The target is a DUF2325 domain-containing protein from Lentilactobacillus.

Target sequence: MTESHTNHSTNGRKNDGKTKLFKPTMDYDLSGKKVLMAGYGDHKAVAEQVVDAHNVDELCLYDEKTRGKGIQTNLNKAIKHADVVLVMLNSISHNTANQAISIAREQKKLVAATNVNSPLAIEQAISRALNHQPIYVPSHHVVE

Starting nanobody binder, numbered sequentially along the chain: EVQLVESGGGLVQAGGSLRLSCVASGIIRDSLVWAWYRQPPGNERDWVATIILDFPEYADSVKGRFTVSRDNAKNTLYLQMNSLEPEDTATYYCWDDDNEIWGQGTLVTVSS

Computed backbone of the complex, before any changes:
């Protein structure tokens, strides 16, 4: 029943009446893939909208505050479970971000990173990872 | 108020080297993400390099020739440009992604 971890809602404030689903702007599919969001704050729901719209199998959270023992061991284990590591740069410590990126690269995992917690920025970050592009390019619009 | 000031541009012969600097001033925390862009004369502004913490990324056209680095103690971003080609002629801009500001630019001219 609740394998619809997708709720399919964008949750405005505290109601989920007429919430709208995120409409994909890019044509990729996360079927069979597991995503780890590292450094999550209040933005897990935003990431969930995006990955659910792209049919992800699982979205996990690595919250540096809730791990107790073996900080690096816990992160290594979480990354090993994932196919894509999404690093939320503006909601994570520099040390944890460095470790997440370094460990993910050592384990040959895809790395997605964003300094902006919007659905579009997250979608684009994952697209860059899937296409083996630079893990983060500022989202400022390039002038022609 | 936060400002970025690039320096190190100039005229150089093909095959030469230049080192650009971008110094951030004002009240800011250490920025996580910095980038270099360049705008060739009469063309669009193109991405050159990004540094995320200690992890650099480069556009294909500059890989192996350019090196981005940072010195957080000085709030400074660097771009070491080696083996310069006439096609590298452009105004180079730094971008501080955390503060969302551009520098004023520094002109690099590579003569053949």
């Amino acid at each position: 029943m609740t394998e619809s971890h997708t709720n399919h809602s964008t949750n405005g404030r505290k109601n989920d009446g007429k919430t709208k689903l995120f409409k994909p702007t890019m044509d990729y599919d996360l079927s069979g893939k597991k995503v780890l969001m590292a450094g999550y704050g209040d933005h897990k729901a935003v990431a969930e909208q995006v990955v659910d719209a792209h049919n992800v199998d699982e979205l996990c959270l690595y919250d540096e505050k809730t791990r107790g023992k073996g900080i690096q061991t816990n992160l290594n284990k979480a990354i090993k479970h994932a196919d894509v590591v999404l690093v939320m740069l503006n909601s994570i410590s520099h040390n944890t971000a460095n470790q997440a990126i370094s460990i993910a690269r050592e384990q040959k995992k895809l790395v997605a990173a964003t300094n902006v917690n919007s659905p579009l920025a997250i979608e684009q970050a994952i697209s860059r990872a899937l296409n083996h592009q630079p893990i983060y390019v500022p989202s400022h619009h390039v002038v022609e | 108020e936060v400002q970025l000031v690039e320096s190190g541009g100039g005229l150089v012969q093909a095959g030469g080297s230049l080192r650009l600097s971008c110094v951030a001033s004002g009240i800011i925390r250490d920025s996580l993400v910095w980038a270099w862009y360049r705008q060739p004369p009469g063309n669009e502004r193109d991405w050159v390099a990004t540094i995320i913490l200690d992890f650099p990324e480069y556009a294909d056209s500059v890989k192996g020739r350019f090196t981005v680095s940072r010195d957080n103690a000085k709030n400074t971003l660097y771009l070491q440009m080696n083996s310069l080609e006439p096609e590298d002629t452009a105004t180079y801009y730094c971008w501080d992604d955390d503060n969302e500001i551009w520098g004023q630019g520094t002109l690099v001219t590579v003569s053949s």

All structures and binding outcomes here are computer predictions, not measurements.

## Trial 1: Position 95

What does Trp95Ile do in the binder's CDR3 loop?

Result: Predicted binding is weaker. Trp95 rests against the target's Pro138, and with isoleucine there the binder has no reliable placement. A broad aromatic ring makes a good surface for proline, and the smaller, branched side chain probably cannot replace it. The starting design remains the running best.

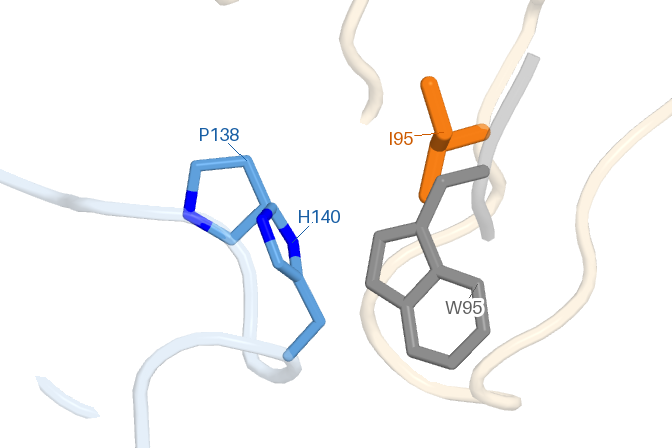
Trp95Ile near target Pro138 and His140, with the old side chain gray, the new one orange and target residues blue. These views use one predicted model apiece and draw its polar contacts as dashes; the discussion ignores those that don't recur across predictions.

## Trial 2: Positions 57 and 97

How does the binder fare with Glu57Lys + Asp97Thr, in CDR2 and CDR3?

Result: The pair weakens predicted binding and leaves the pose uncertain. Glu57 forms a salt bridge with target Arg105, while Asp97 hydrogen-bonds to target Asn115 and Tyr136. Lysine could repel the arginine, and threonine may not reach aspartate's partners, but the two effects cannot be separated.

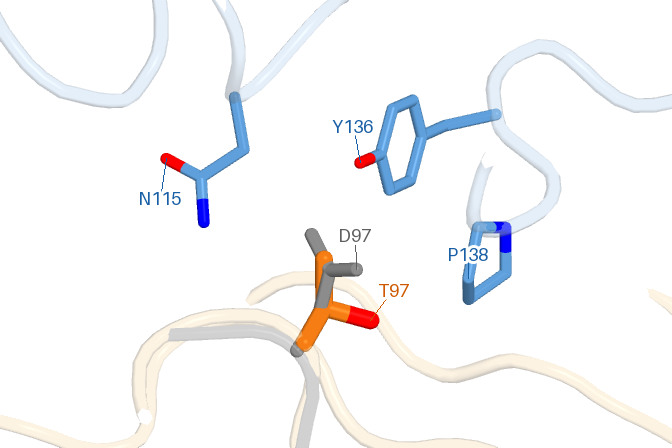
Asp97Thr, overlaid on the earlier design's pose, with target Asn115, Tyr136 and Pro138.

## Trial 3: Position 97

What happens with Asp97Leu alone?

Result: Predicted binding is essentially unchanged. Leucine still lies against target Tyr136, but gives up aspartate's hydrogen bonds and its contact with target Pro138. Elsewhere, binder Asp54 gains hydrogen bonds to target Asn98, which may compensate. Asp97's polar contacts seem dispensable in this design, though the edit is not kept.

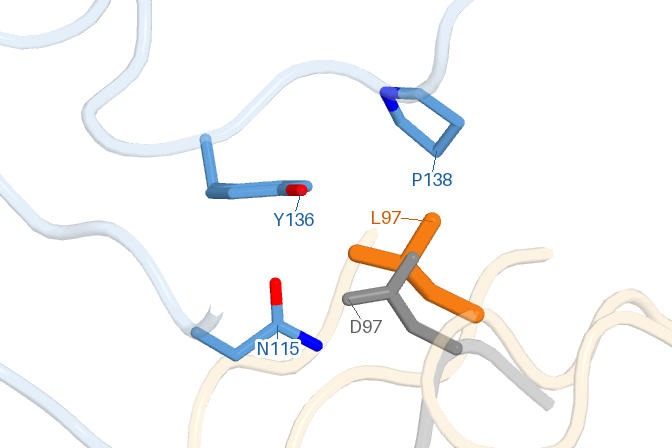
Asp97Leu beside target Asn115, Tyr136 and Pro138.

## Trial 4: Positions 57 and 98

What comes of Glu57Leu + Asp98Ala, which removes two negative charges from the binder?

Result: Binding is predicted to be weaker, and no dependable pose emerges. Leucine cannot make Glu57's salt bridge to target Arg105, and alanine cannot make Asp98's side-chain hydrogen bond to target Asn115. Either substitution could be responsible.

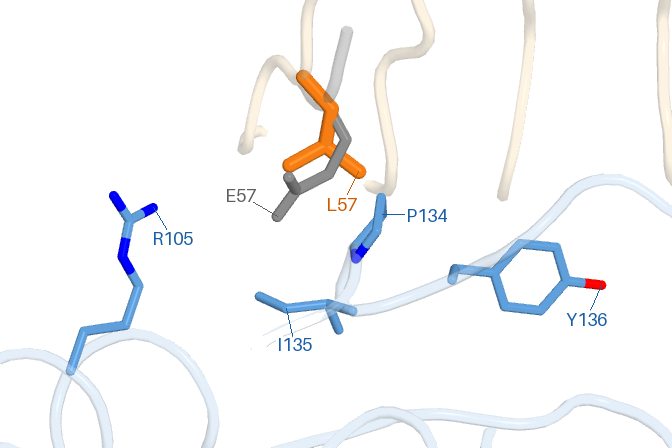
Glu57Leu among target Arg105, Pro134, Ile135 and Tyr136.

## Trial 5: Positions 29 and 55

How does Arg29Lys + Phe55Leu, in CDR1 and CDR2, change things?

Result: Predicted binding weakens, with the binder's position left in doubt. Arg29 has no consistent contact with the target, whereas Phe55 lies along a target helix at Asn98, Ile101 and Ser102. Losing that ring is the likelier cause, since leucine covers less surface, though this is an inference from a paired edit.

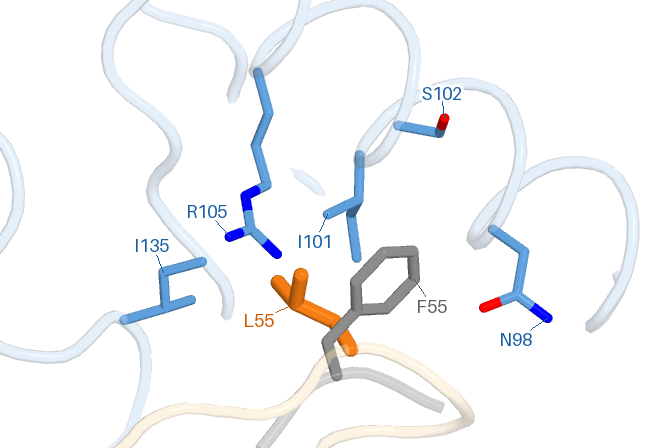
Phe55Leu near target Asn98, Ile101, Ser102 and Arg105.

## Trial 6: Positions 33 and 53

What about Val33Gln + Leu53Gln, placing glutamine in both CDR1 and CDR2?

Result: This variant has weaker predicted binding and no settled pose. Val33 touches target Tyr136, and Leu53 sits against His94, Ala97 and Asn98 on the target helix. Burying an amide is costly unless it finds hydrogen-bond partners, so one or both sites may prefer a nonpolar side chain.

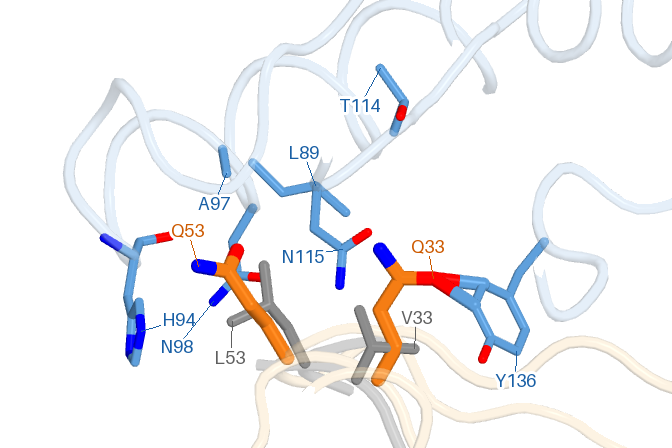
Val33Gln + Leu53Gln with target His94, Ala97, Asn98 and Tyr136.

## Trial 7: Positions 54 and 55

How do the neighbouring CDR2 edits Asp54Ser + Phe55Leu perform?

Result: Predicted binding comes out weaker, and the complex is poorly defined. Asp54 only grazes target Asn98, so it has little direct contact to lose. Phe55Leu now appears in two setbacks with different partners, adding to the suspicion that the target helix prefers the ring.

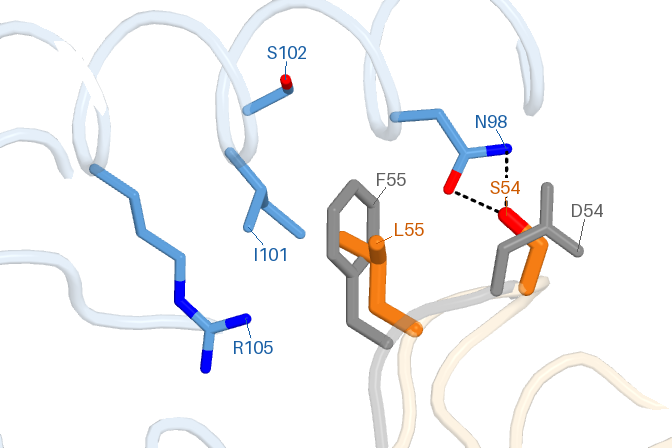
Asp54Ser + Phe55Leu beside target Asn98, Ile101 and Ser102.

## Trial 8: Positions 53 and 55

What is the effect of Leu53Asn + Phe55Arg in CDR2?

Result: The edits give weaker predicted binding, without a trustworthy pose. Together, Leu53 and Phe55 cover the target helix from His94 to Ser102. Polar replacements probably suit its Ala97 and Ile101 poorly, and the new arginine could also be repelled by target Arg105.

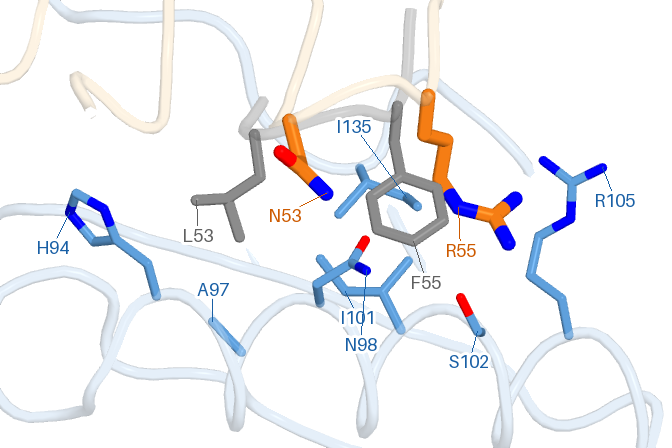
Leu53Asn + Phe55Arg with target His94, Ala97, Ile101 and Arg105.

## Trial 9: Positions 30 and 55

What if Asp30Phe + Phe55Leu adds a ring to CDR1 and removes one from CDR2?

Result: Predicted binding is weaker, and the binder cannot be placed with confidence. Asp30 merely brushes target His94. Whatever phenylalanine does there, it apparently fails to make up for Phe55's packing on the helix. Phe55Leu is again the common suspect, although it has not been tested alone.

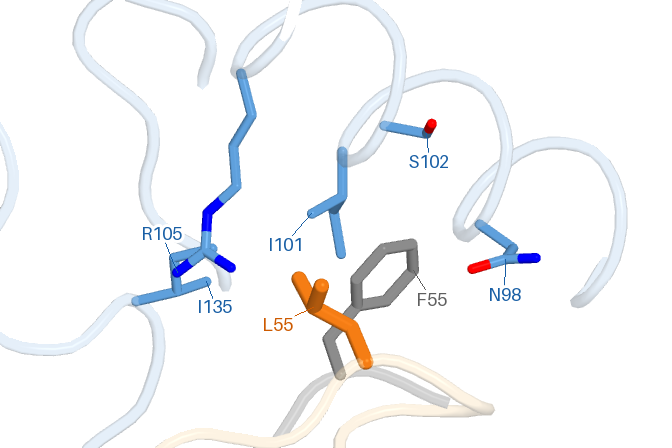
Phe55Leu alongside target Asn98, Ile101 and Ser102.

## Trial 10: Position 33

Does Val33Ile, one extra carbon in CDR1, make a difference?

Result: Predicted binding stays about level. Isoleucine keeps valine's contact with target Tyr136 and also reaches target Leu89 and Asn115, while binder Trp95 picks up target His140. The site evidently has room, but added contacts do not guarantee a gain. Val33 stays.

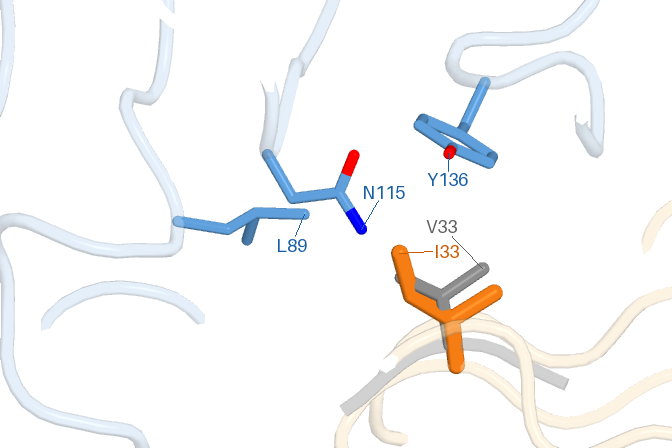
Val33Ile among target Leu89, Asn115 and Tyr136.

## Trial 11: Positions 32 and 98

Where does Leu32Tyr + Asp98Lys, in CDR1 and CDR3, lead?

Result: There is little change in predicted binding. Tyr32 preserves the packing against target Leu89 and His94 and adds a hydrogen bond to the backbone of target Ile92. Lys98 only skims target Asn115, losing aspartate's hydrogen bond. The effects may cancel, or both may be small. The starting design is still the running best.

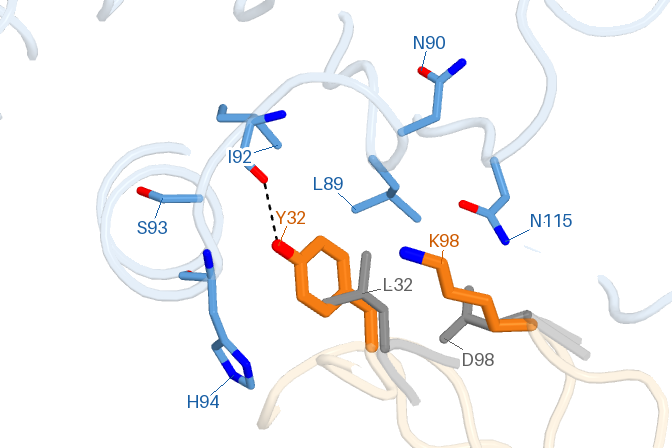
Leu32Tyr + Asp98Lys with target Leu89, Ile92, His94 and Asn115.

## Trial 12: Positions 32 and 53

What follows from Leu32Ile + Leu53Phe, in CDR1 and CDR2?

Result: Predicted binding is stronger. Ile32 keeps target Leu89 and trades target His94 for Asn90. Phe53 holds on to target His94 and Ala97, exchanging Asn98 for Leu89. Binder Asp54 gains a hydrogen bond to target His94, and binder Glu57 gains one to the backbone of target Ile135.

The larger ring plausibly fills the space between the helix and Leu89 better, but the credit belongs to the pair. Both edits enter the running best.

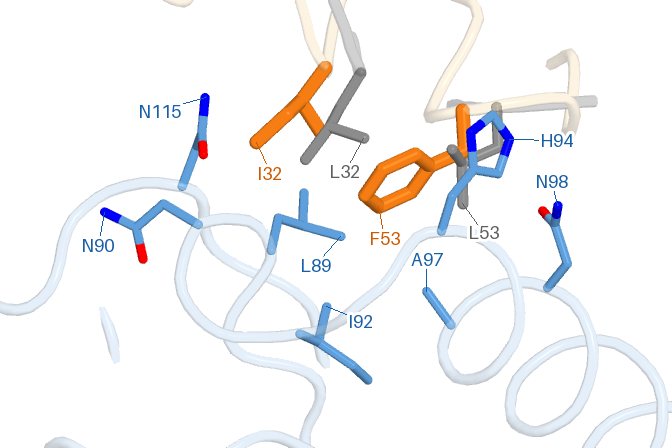
Leu32Ile + Leu53Phe with target Leu89, Asn90, His94 and Ala97.

## Trial 13: Position 57

How does Glu57Leu behave alone on this new background?

Result: Predicted binding becomes weaker, and the pose turns unreliable. Here Glu57 pairs with target Arg105 and hydrogen-bonds to the backbone of target Ile135 and Tyr136. Leucine's side chain can do neither, and its nonpolar bulk may fit badly among these polar groups. That does not show that the position needs a charge. Glu57 is retained.

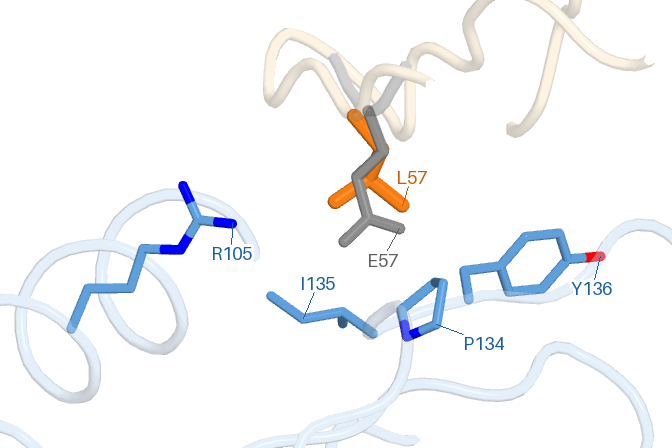
Glu57Leu next to target Arg105, Pro134, Ile135 and Tyr136.

## Trial 14: Positions 53 and 54

What does Phe53Leu + Asp54Gln do to CDR2?

Result: Predicted binding holds roughly steady. The restored Leu53 returns to target His94, Ala97 and Asn98, letting go of target Leu89. Gln54 only just reaches target Asn98, where aspartate hydrogen-bonds to both it and His94. The contacts do not explain why these losses cost so little, but Phe53 appears not to be essential. Neither edit is adopted.

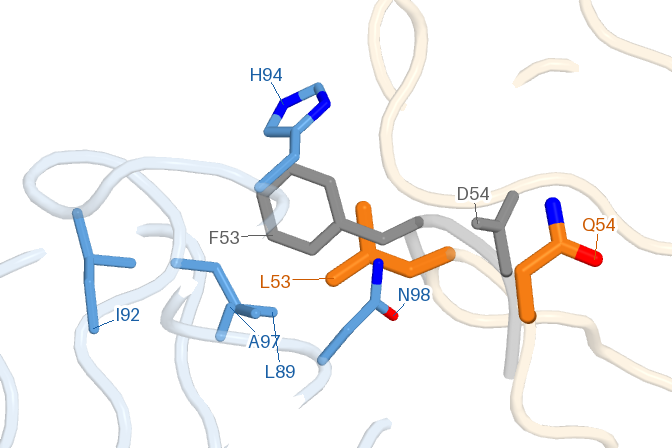
Phe53Leu + Asp54Gln near target Leu89, His94, Ala97 and Asn98.

## Trial 15: Positions 52 and 54

And what of Ile52Leu + Asp54Gln, also in CDR2?

Result: This combination makes predicted binding stronger. Ile52 touches target Leu89, Ile135 and Tyr136, whereas Leu52 meets Ile101 on the target helix. Gln54 hydrogen-bonds to target Asn98 but not His94. Binder Phe53 extends to target Asn98 and Ile101, while binder Glu57 loses its bond to the backbone of target Ile135.

CDR2 seems to settle more closely around the helix's hydrophobic Ile101. Neither edit is isolated, and both join the running best.

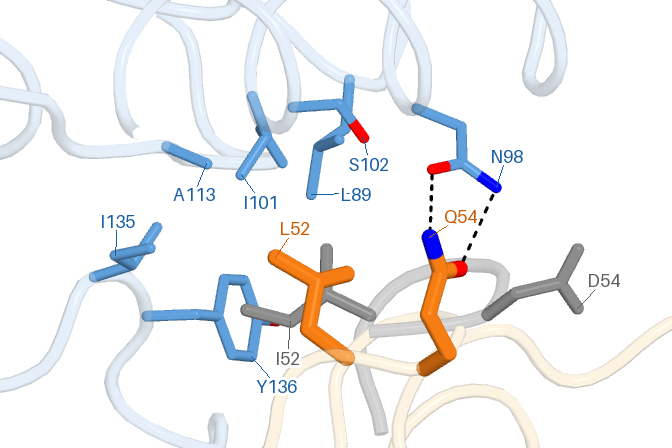
Ile52Leu + Asp54Gln with target Leu89, Asn98, Ile101 and Ile135.

## Trial 16: Position 57

What does Glu57Ser, a shorter and uncharged side chain, bring?

Result: Predicted binding is much stronger. In the running best, Glu57 no longer bridges to target Arg105 and simply rests on target Pro134. Serine keeps that same contact, so contacts alone do not explain the gain.

One possibility is that an unpaired glutamate is costly to hold at the interface, while serine is small and still polar enough for a site where leucine fared poorly. Ser57 is carried forward.

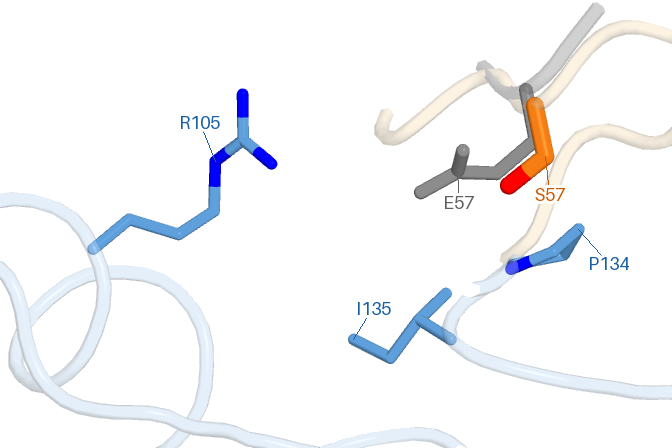
Glu57Ser beside target Arg105, Pro134 and Ile135.

## Trial 17: Position 55

What happens when Phe55His exchanges one CDR2 ring for another?

Result: Predicted binding is weaker. Phe55 lies against target Ile101, Ser102 and Arg105. Histidine keeps Ile101 and Ser102 and adds hydrogen bonds to target Asn98 and Ser102, but loses Arg105. Those bonds may only replace ones made with water, while the larger, nonpolar ring probably covers the helix better. Phe55 stays.

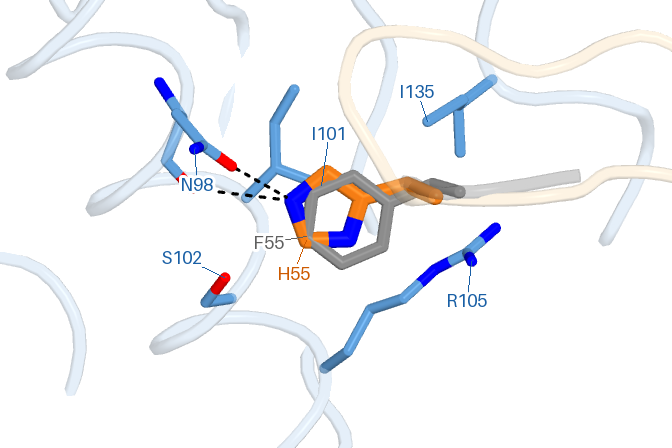
Phe55His with target Asn98, Ile101, Ser102 and Arg105.

## Trial 18: Positions 52 and 55

How does CDR2 respond to Leu52Glu + Phe55Thr?

Result: Predicted binding is far weaker, with no convincing pose. Leu52 and Phe55 both press on target Ile101. Glutamate would bring a charge to that nonpolar surface, and threonine would leave much of it uncovered. Both probably hurt, though their shares are unknown, and neither is kept.

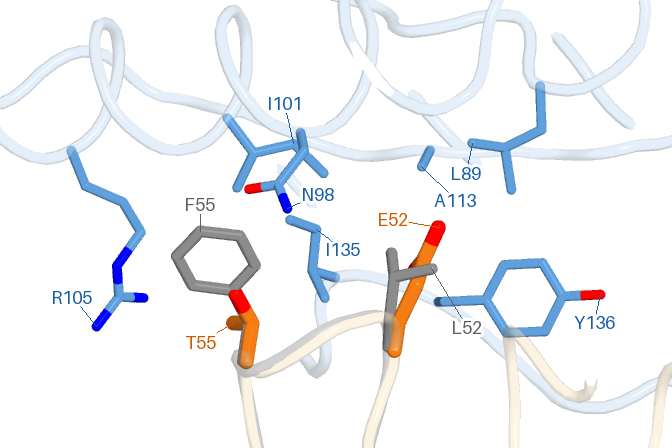
Leu52Glu + Phe55Thr, overlaid on the earlier design's pose, with target Asn98, Ile101 and Arg105.

## The overall best design

The best design comes from trial 16 and carries Leu32Ile + Ile52Leu + Leu53Phe + Asp54Gln + Glu57Ser. Its predicted binding is much stronger than the starting design's, and its interface is modelled with confidence.

Final sequence: EVQLVESGGGLVQAGGSLRLSCVASGIIRDSIVWAWYRQPPGNERDWVATILFQFPSYADSVKGRFTVSRDNAKNTLYLQMNSLEPEDTATYYCWDDDNEIWGQGTLVTVSS

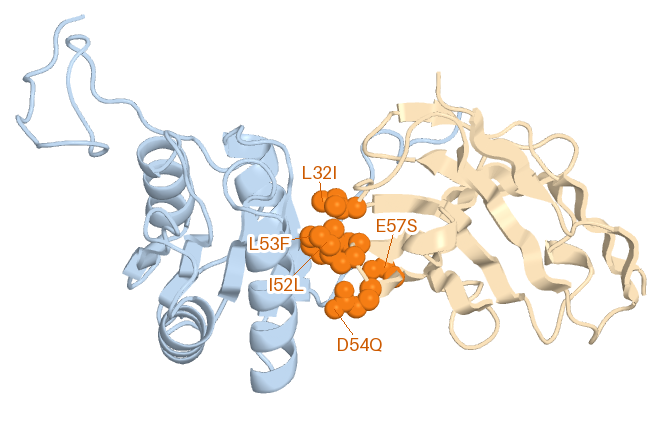
The final complex, with the target pale blue, the binder pale orange and side chains that differ from the start as orange spheres.

## What this target wants

The predictions favor hydrophobic coverage of the target helix from His94 to Arg105. Binder Leu52, Phe53 and Phe55 converge on its Ile101, and Gln54 hydrogen-bonds to its Asn98. Phenylalanine is preferred at binder position 55, where every replacement appears in a variant with weaker predicted binding. Positions 52 and 53 do best with nonpolar side chains, though that evidence comes from paired edits.

The other main surface is the target loop from Pro134 to His141. Small, polar Ser57 is favored against its Pro134. Binder Trp95, which meets target His140 in the final design, is worth keeping. Binder Asp97 hydrogen-bonds to target Tyr136 and Ser139, although leucine is tolerated there in the starting design. The binder's framework contributes too, through Trp47 on target Pro134 and Tyr37 on target His140 and His141.

In CDR1, the predictions allow some choice of hydrophobic side chain: position 32 faces target Leu89 and His94, and position 33 faces target Tyr136.

The predictions argue against polar or charged replacements in the hydrophobic CDR2 cluster, isoleucine at position 95, and leucine or an unpaired charge at position 57. They also favor keeping good nonpolar packing over trading it for extra hydrogen bonds to the helix.